# Editing a minibinder against a BNR/Asp-box repeat protein

The target, a BNR/Asp-box repeat protein from Bacteroidales (possibly one domain of it): MPQLVTCGSEFLRINAQKNSIEYSSNGGRTWHNRFCMSSVGTFRDLLVMGADLFAATSKGLYWSRNGGATWVTRYNNSAVGEFQTLATDGAVLLAGTSKGLFASRNQGMTWERRR

The starting binder, 94 residues long: HSEEEREEEEKRRLVRLIKDFIREVESIKSLLELERRVSEFFKKVIKVAKADKFIELFLEMKGELNELLFHAKELDKEKARKILEEYVEKFEEA

Predicted complex (target, then binder):
Amino acid sequence: MPQLVTCGSEFLRINAQKNSIEYSSNGGRTWHNRFCMSSVGTFRDLLVMGADLFAATSKGLYWSRNGGATWVTRYNNSAVGEFQTLATDGAVLLAGTSKGLFASRNQGMTWERRR
Amino acid sequence: HSEEEREEEEKRRLVRLIKDFIREVESIKSLLELERRVSEFFKKVIKVAKADKFIELFLEMKGELNELLFHAKELDKEKARKILEEYVEKFEEA
Repeated sequence: MPQLVTCGSEFLRINAQKNSIEYSSNGGRTWHNRFCMSSVGTFRDLLVMGADLFAATSKGLYWSRNGGATWVTRYNNSAVGEFQTLATDGAVLLAGTSKGLFASRNQGMTWERRR
Repeated sequence: HSEEEREEEEKRRLVRLIKDFIREVESIKSLLELERRVSEFFKKVIKVAKADKFIELFLEMKGELNELLFHAKELDKEKARKILEEYVEKFEEA
């Protein structure tokens, strides 16, 4: 099971075997399916940043405003490479990609190479 | 303090965090517990990592631990420890 993220009152996780987003409202004791459409590609990482939920996927960076129930493309330009991992310091969204370290100051809409 | 001194202090703090987590892993008893503790560990590291070279190393380490956990069917503390020890050395060398 991949890492857990806290989103509101829920834990969220990627089920890599099903390529799905699961949620728990009881501290990880039971899990329920929230999203299992292949339209976003393969999930690689999740990140909560304020009210936003981001996913690094094989098809780019996706964004959800409703705890992962629906996902919208936030960035899919190949110029930054393949999104692999995500982090935040609270203000900046950071991505480890196949082309290096990138940062966004506007919630993933544009990206600047850092390394 | 110079920029180099600040980065060396930052490196020392990051290496300490990783080494402390290696010891924590020894007491973990389930895959779910490992997943939760790894998530909390990541939050601690990103709070300390300010220099881009350390942020990049953190994201690489996160990716490797994510891959381990994505494919895990049972608790494997030795694989988790080996990844963490690899990154202690990478952080020390940066």

The binder met the target's strands and loops with two helices. Helix 2 lay against target M1, Q3, L4, F11, G28 and A87. Helix 3 covered target T85, L94 and L101, reached target M1, P2 and A16, and formed salt bridges from binder D52, E56 and K62 to target R114, R115 and D45, respectively.

All structures and binding changes described here were computed, not measured at the bench. Each new design was made from the working design, the best one so far.

## 1. D52W, E56W and L69V

With D52W, E56W and L69V together, predicted affinity fell sharply. Binder D52 and E56 had paired with target R114 and R115. W52 only grazed target L101 and R114, W56 lay against target G100 and L101, and V69 touched target M1 without the earlier backbone hydrogen bond. Losing both salt bridges was a plausible cause, though no edit was tested alone.

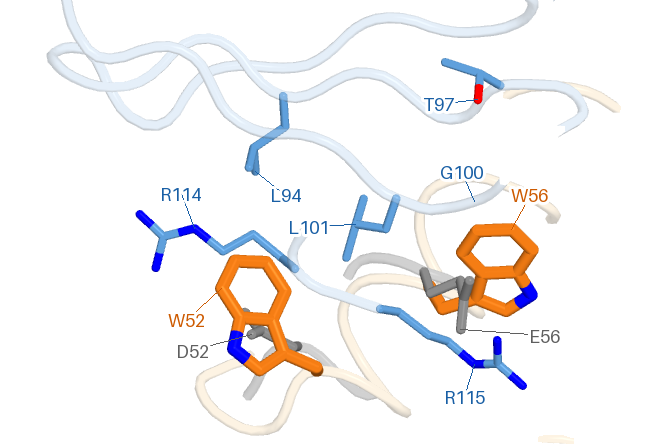
D52W and E56W near target L101, R114 and R115, with old side chains in gray, new ones in orange and target residues in blue. Only one of the repeated predictions is pictured each time, with dashes for its possible hydrogen bonds; the text follows the consensus of the predictions, so the two can differ.

## 2. E35F

E35F left predicted affinity essentially unchanged. Binder E35 had touched target M1, and the phenylalanine reached target L4 as well. The extra nonpolar contact brought no evident benefit, so the edit was dropped.

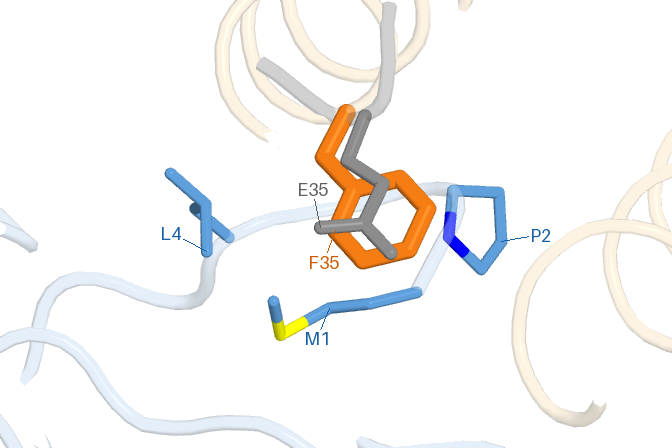
E35F beside target M1, P2 and L4.

## 3. K43L, E56Q and N66H

The predicted effect of K43L, E56Q and N66H was negative. Binder Q56 traded the salt bridge with target R115 for a hydrogen bond, and H66 hydrogen-bonded to target Q3, which N66 had only brushed. Position 43 made no lasting contact either way, while binder R36 lost touch with target F11. The cost could not be assigned to one edit.

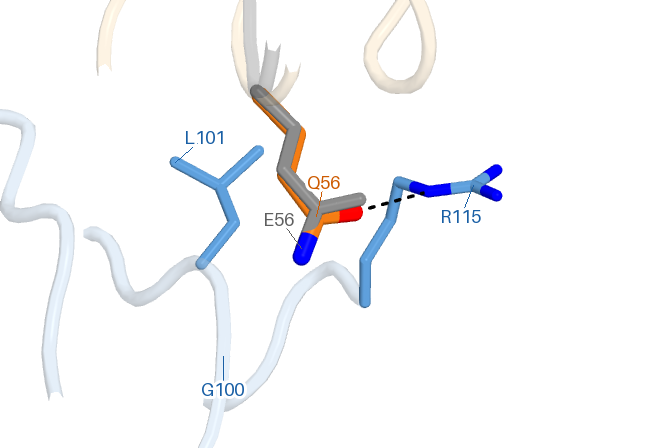
E56Q with target G100, L101 and R115.

## 4. E35Q, R36I and D52G

Combining E35Q, R36I and D52G was predicted to diminish binding. Binder Q35 added a hydrogen bond to the backbone of target P2, and I36 kept target F11 but lost L4. G52 gave up the salt bridge to target R114. Glycine also tends to destabilize helices, making it a reasonable suspect.

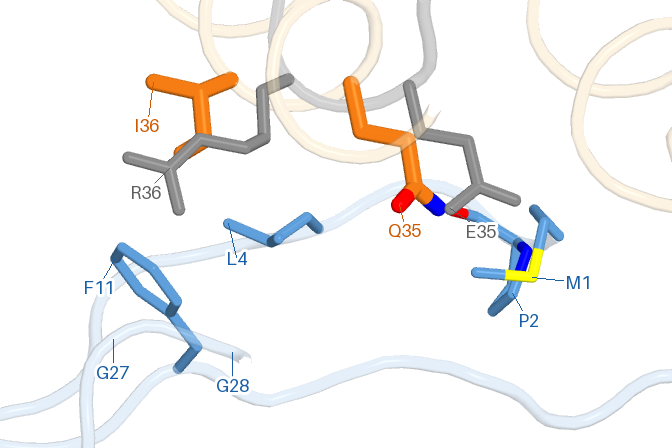
E35Q and R36I near target M1, P2, L4 and F11.

## 5. E85R

Predicted affinity held steady with E85R. This binder position lay on helix 4, where neither side chain consistently reached the target, which probably explained why the charge reversal mattered so little.

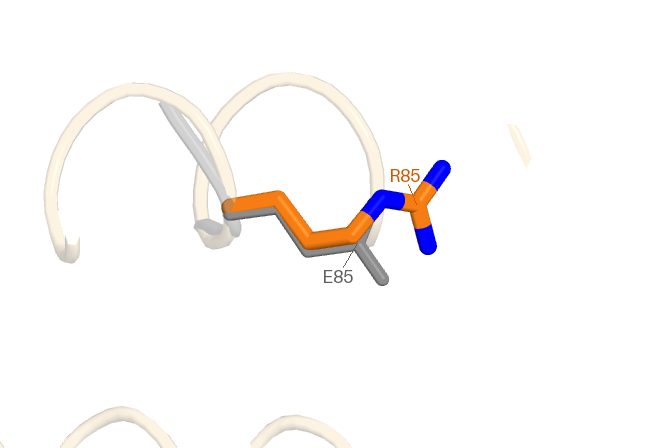
E85R, with no target residue near enough to draw.

## 6. L59Y

The single edit L59Y had a strongly negative predicted effect. Binder L59, in helix 3, had rested on target T85. With tyrosine, the binder could not be placed reliably, so there were no new contacts to interpret. The larger, more polar ring may not have fitted against the target's strands.

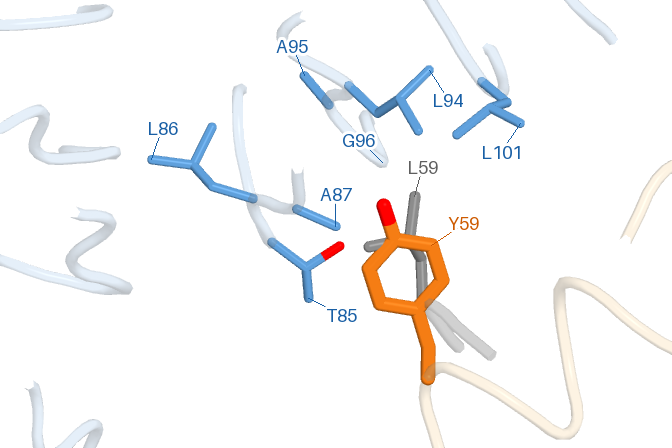
L59Y among target T85, L86, A95 and G96.

## 7. L32Y

L32Y made no appreciable difference to predicted binding. Binder L32 had sat against target G28, whereas tyrosine merely skimmed target L4, G27 and G28, and binder R36 lost its contact with target F11. The starting sequence remained the working design.

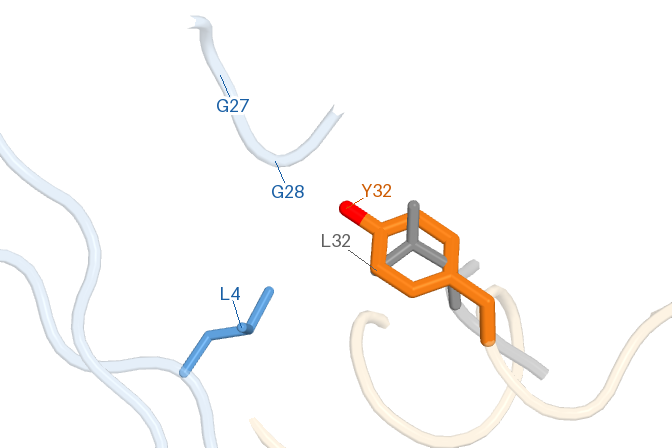
L32Y next to target L4, G27 and G28.

## 8. R36I

With R36I alone, predicted affinity rose. Like the arginine, binder I36 lay against target L4 and F11, and elsewhere the backbone of binder F70 gained a hydrogen bond to target Q17. A compact hydrocarbon side chain probably suited the nonpolar patch better than a long, charged one. The same edit had appeared in design 4, where its companions apparently masked the benefit. R36I was carried forward.

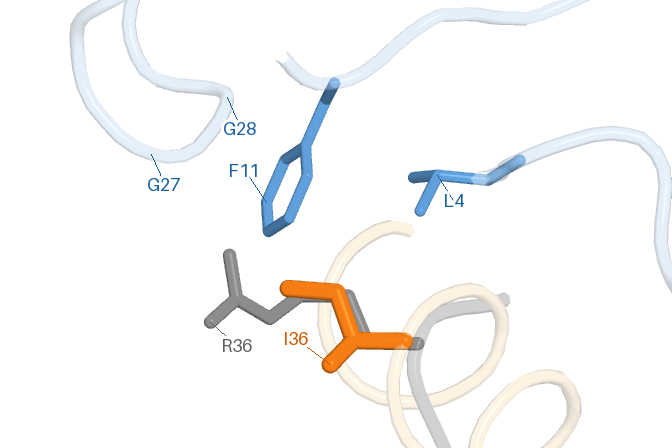
R36I against target L4 and F11.

## 9. L32V, I46F and N66D

Adding L32V, I46F and N66D made predicted affinity fall steeply. Binder position 32 shifted from target G28 to F11, and F46 spread beyond target A87 onto T88, D89 and L94. In the working design, binder N66 had hydrogen-bonded to target D45 and the backbone of target M1. D66 lost both bonds and put a negative charge beside target D45.

Binder D52 and L59 also lost some of their earlier packing. Charge repulsion and displacement by the bulkier F46 were both plausible causes, and none of these edits was kept.

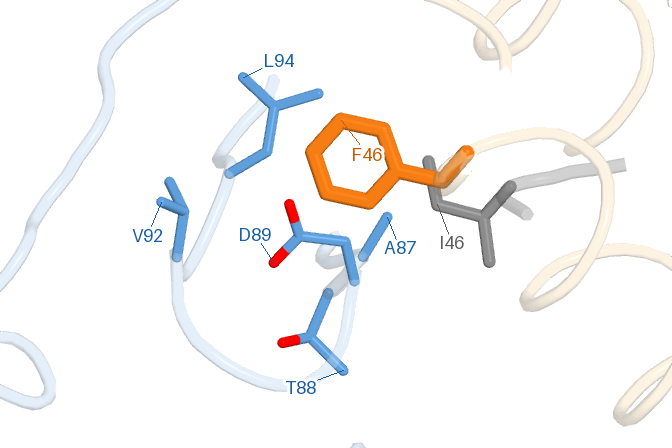
I46F beside target A87, T88, D89 and L94.

## 10. L69S, F70M and A80V

Together, L69S, F70M and A80V were predicted to boost binding. Binder L69 had made only glancing contact with target P2 and Q3 in the working design, whereas S69 nestled against target M1 and P2 and hydrogen-bonded to the M1 backbone. M70 kept the contacts with target A16 and Q17 but released I14 and R44, and V80 came just within reach of target M1.

On helix 2, binder L34 and V38 gained contact with target M1, and binder E35 with target P2, although I36 lost target L4. A snugger fit around the start of the target chain may have explained the gain. All three edits entered the working design, their separate contributions unknown.

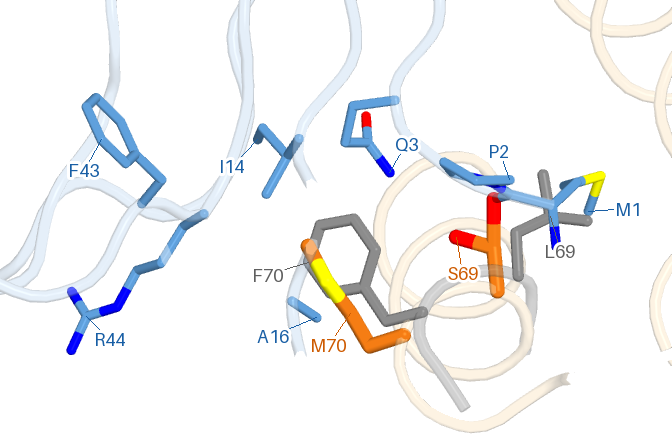
F70M and L69S near target M1, P2, A16 and R44.

## 11. E56Q

On its own, E56Q had a neutral predicted effect. A hydrogen bond to target R115 again replaced the salt bridge, and the glutamine also touched target L101. The charge at binder position 56 thus seemed dispensable, hinting that K43L or N66H had hurt design 3, although the surrounding sequence had since changed.

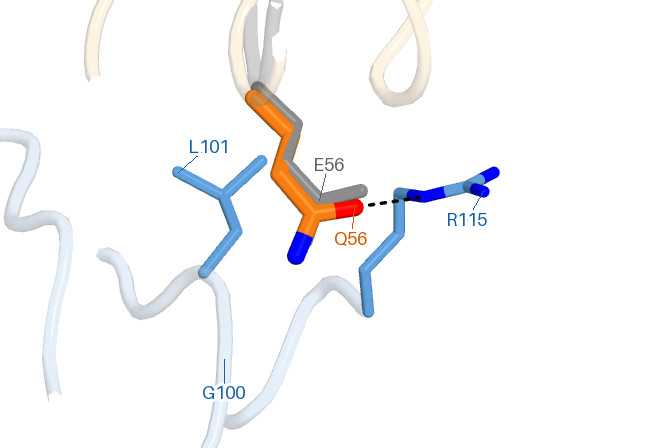
E56Q alongside target L101 and R115.

## 12. E35H

After E35H, predicted affinity stayed about level. Binder E35 had contacted target P2 and L4, while histidine contacted target M1 and L4. As with phenylalanine earlier, this position accepted a ring without apparent advantage.

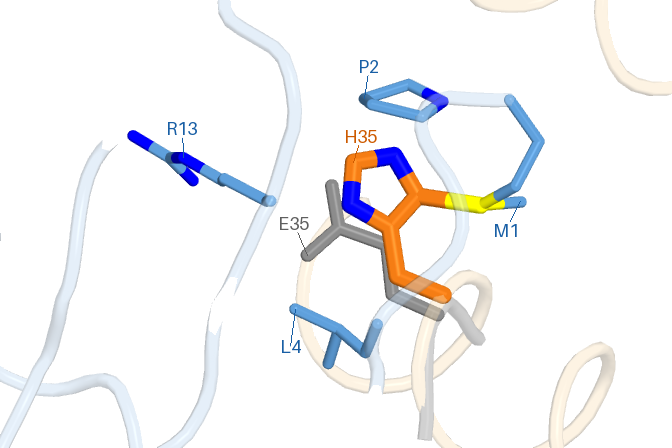
E35H near target M1, P2, L4 and R13.

## 13. V38F

V38F was predicted neither to boost nor to diminish binding. Both side chains lay against target M1, but with phenylalanine, binder L34 lost target M1, and binder E35 and S69 lost their packing against target P2. The added bulk seemed only to rearrange the local fit.

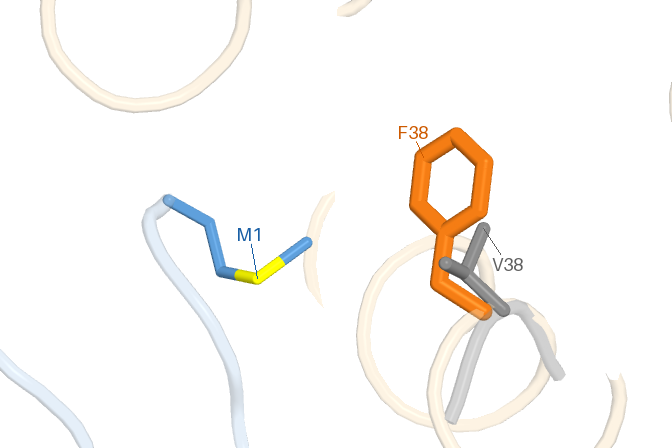
V38F beside target M1.

## 14. K53E

The predicted effect of K53E was negligible. Binder K53 had scarcely reached target R115, and glutamate made fuller contact. Despite the opposite charges, no salt bridge appeared, perhaps because binder E56 already paired with that arginine.

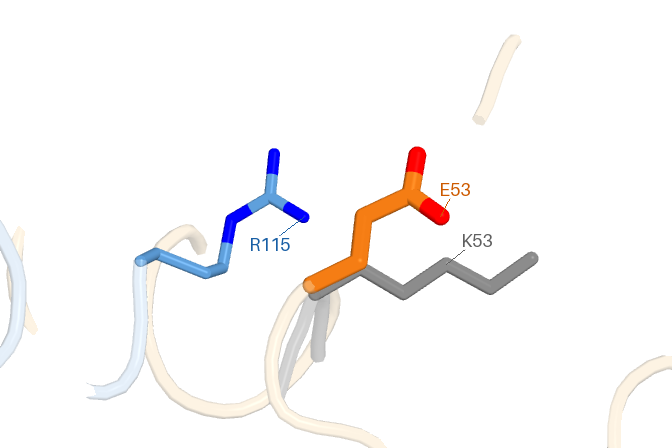
K53E next to target R115.

## 15. E60Q, S69L and E89K

Predicted affinity hardly moved with E60Q, S69L and E89K. Binder positions 60 and 89 had no persistent target contact before or after. The restored L69 hydrogen-bonded to target M1 through its backbone, binder I36 regained target L4, and the helix 2 contacts gained in design 10 disappeared. This suggested that serine was not essential to the earlier gain.

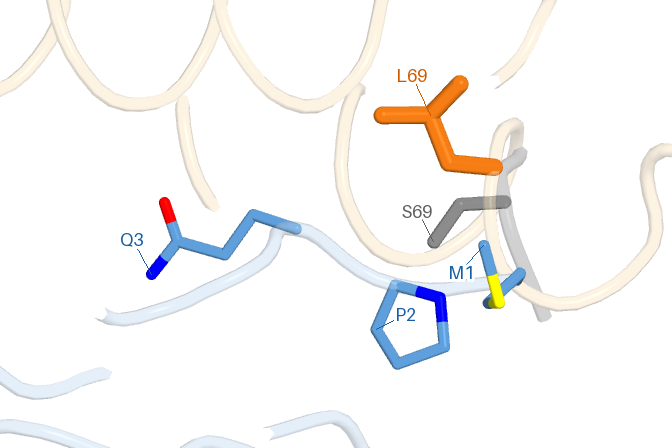
S69L with target M1, P2 and Q3.

## 16. V38M, L65V and S69Y

V38M, L65V and S69Y left predicted binding much as it was. Binder positions 38 and 65 both lost contact with target M1, and Y69 kept only target P2. New contacts from binder I36 to target L4 and binder K73 to target Q17 may have compensated. The working design stayed unchanged.

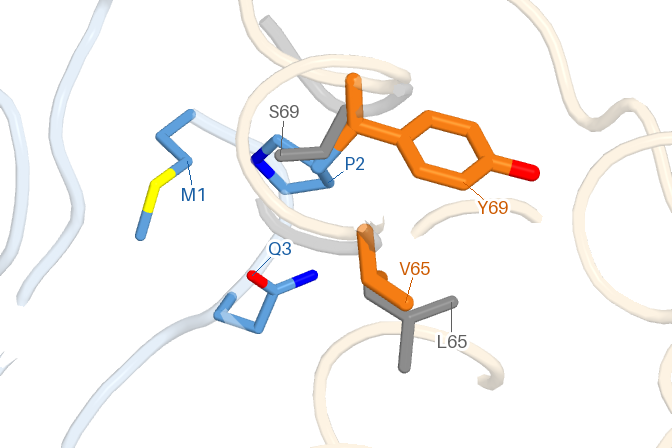
S69Y and L65V near target M1, P2 and Q3.

## The final design and what the target wants

The best was design 10, which carried R36I, L69S, F70M and A80V. Its interface was modelled with confidence, and its predicted affinity was far above that of the starting binder.

Its sequence: HSEEEREEEEKRRLVRLIKDFIREVESIKSLLELEIRVSEFFKKVIKVAKADKFIELFLEMKGELNELSMHAKELDKEKVRKILEEYVEKFEEA

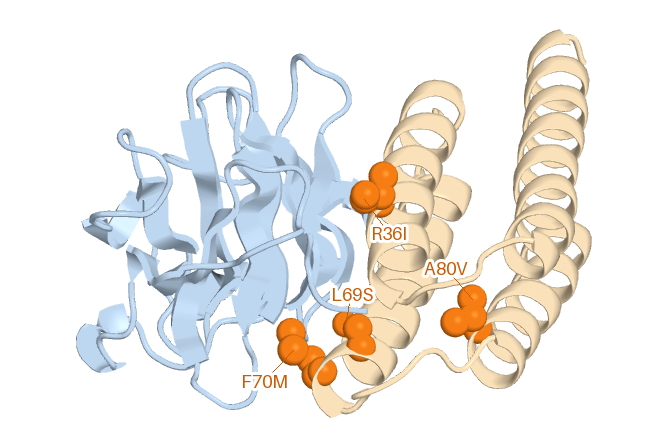
The whole final complex, with the target in pale blue, the binder in pale orange and the side chains that differ from the start as orange spheres.

The predictions favored modestly sized nonpolar side chains over the target's strands: binder I36 on target F11, I46 on target A87, I55 on target L94 and L101, and L59 on target T85, L86, A95 and G96. The clearest evidence was for isoleucine over arginine at 36 and leucine over tyrosine at 59.

Polar contacts flanked this core. Binder position 52 appeared to need an acid facing target R114, although it was never edited alone, while either glutamate or glutamine served at 56 opposite target R115. Binder K62 paired with target D45 and binder S39 hydrogen-bonded to the backbone of target L4, but neither was varied. Near target M1 and P2, the predictions favored binder S69, M70 and V80 as a set, and rings at 32, 35 or 38 added nothing.

The predictions argued most directly against tyrosine at binder position 59. On the weaker evidence of combined edits, they also discouraged replacing both D52 and E56 with tryptophan, putting glycine at 52, enlarging I46, or placing an acid at 66 beside target D45.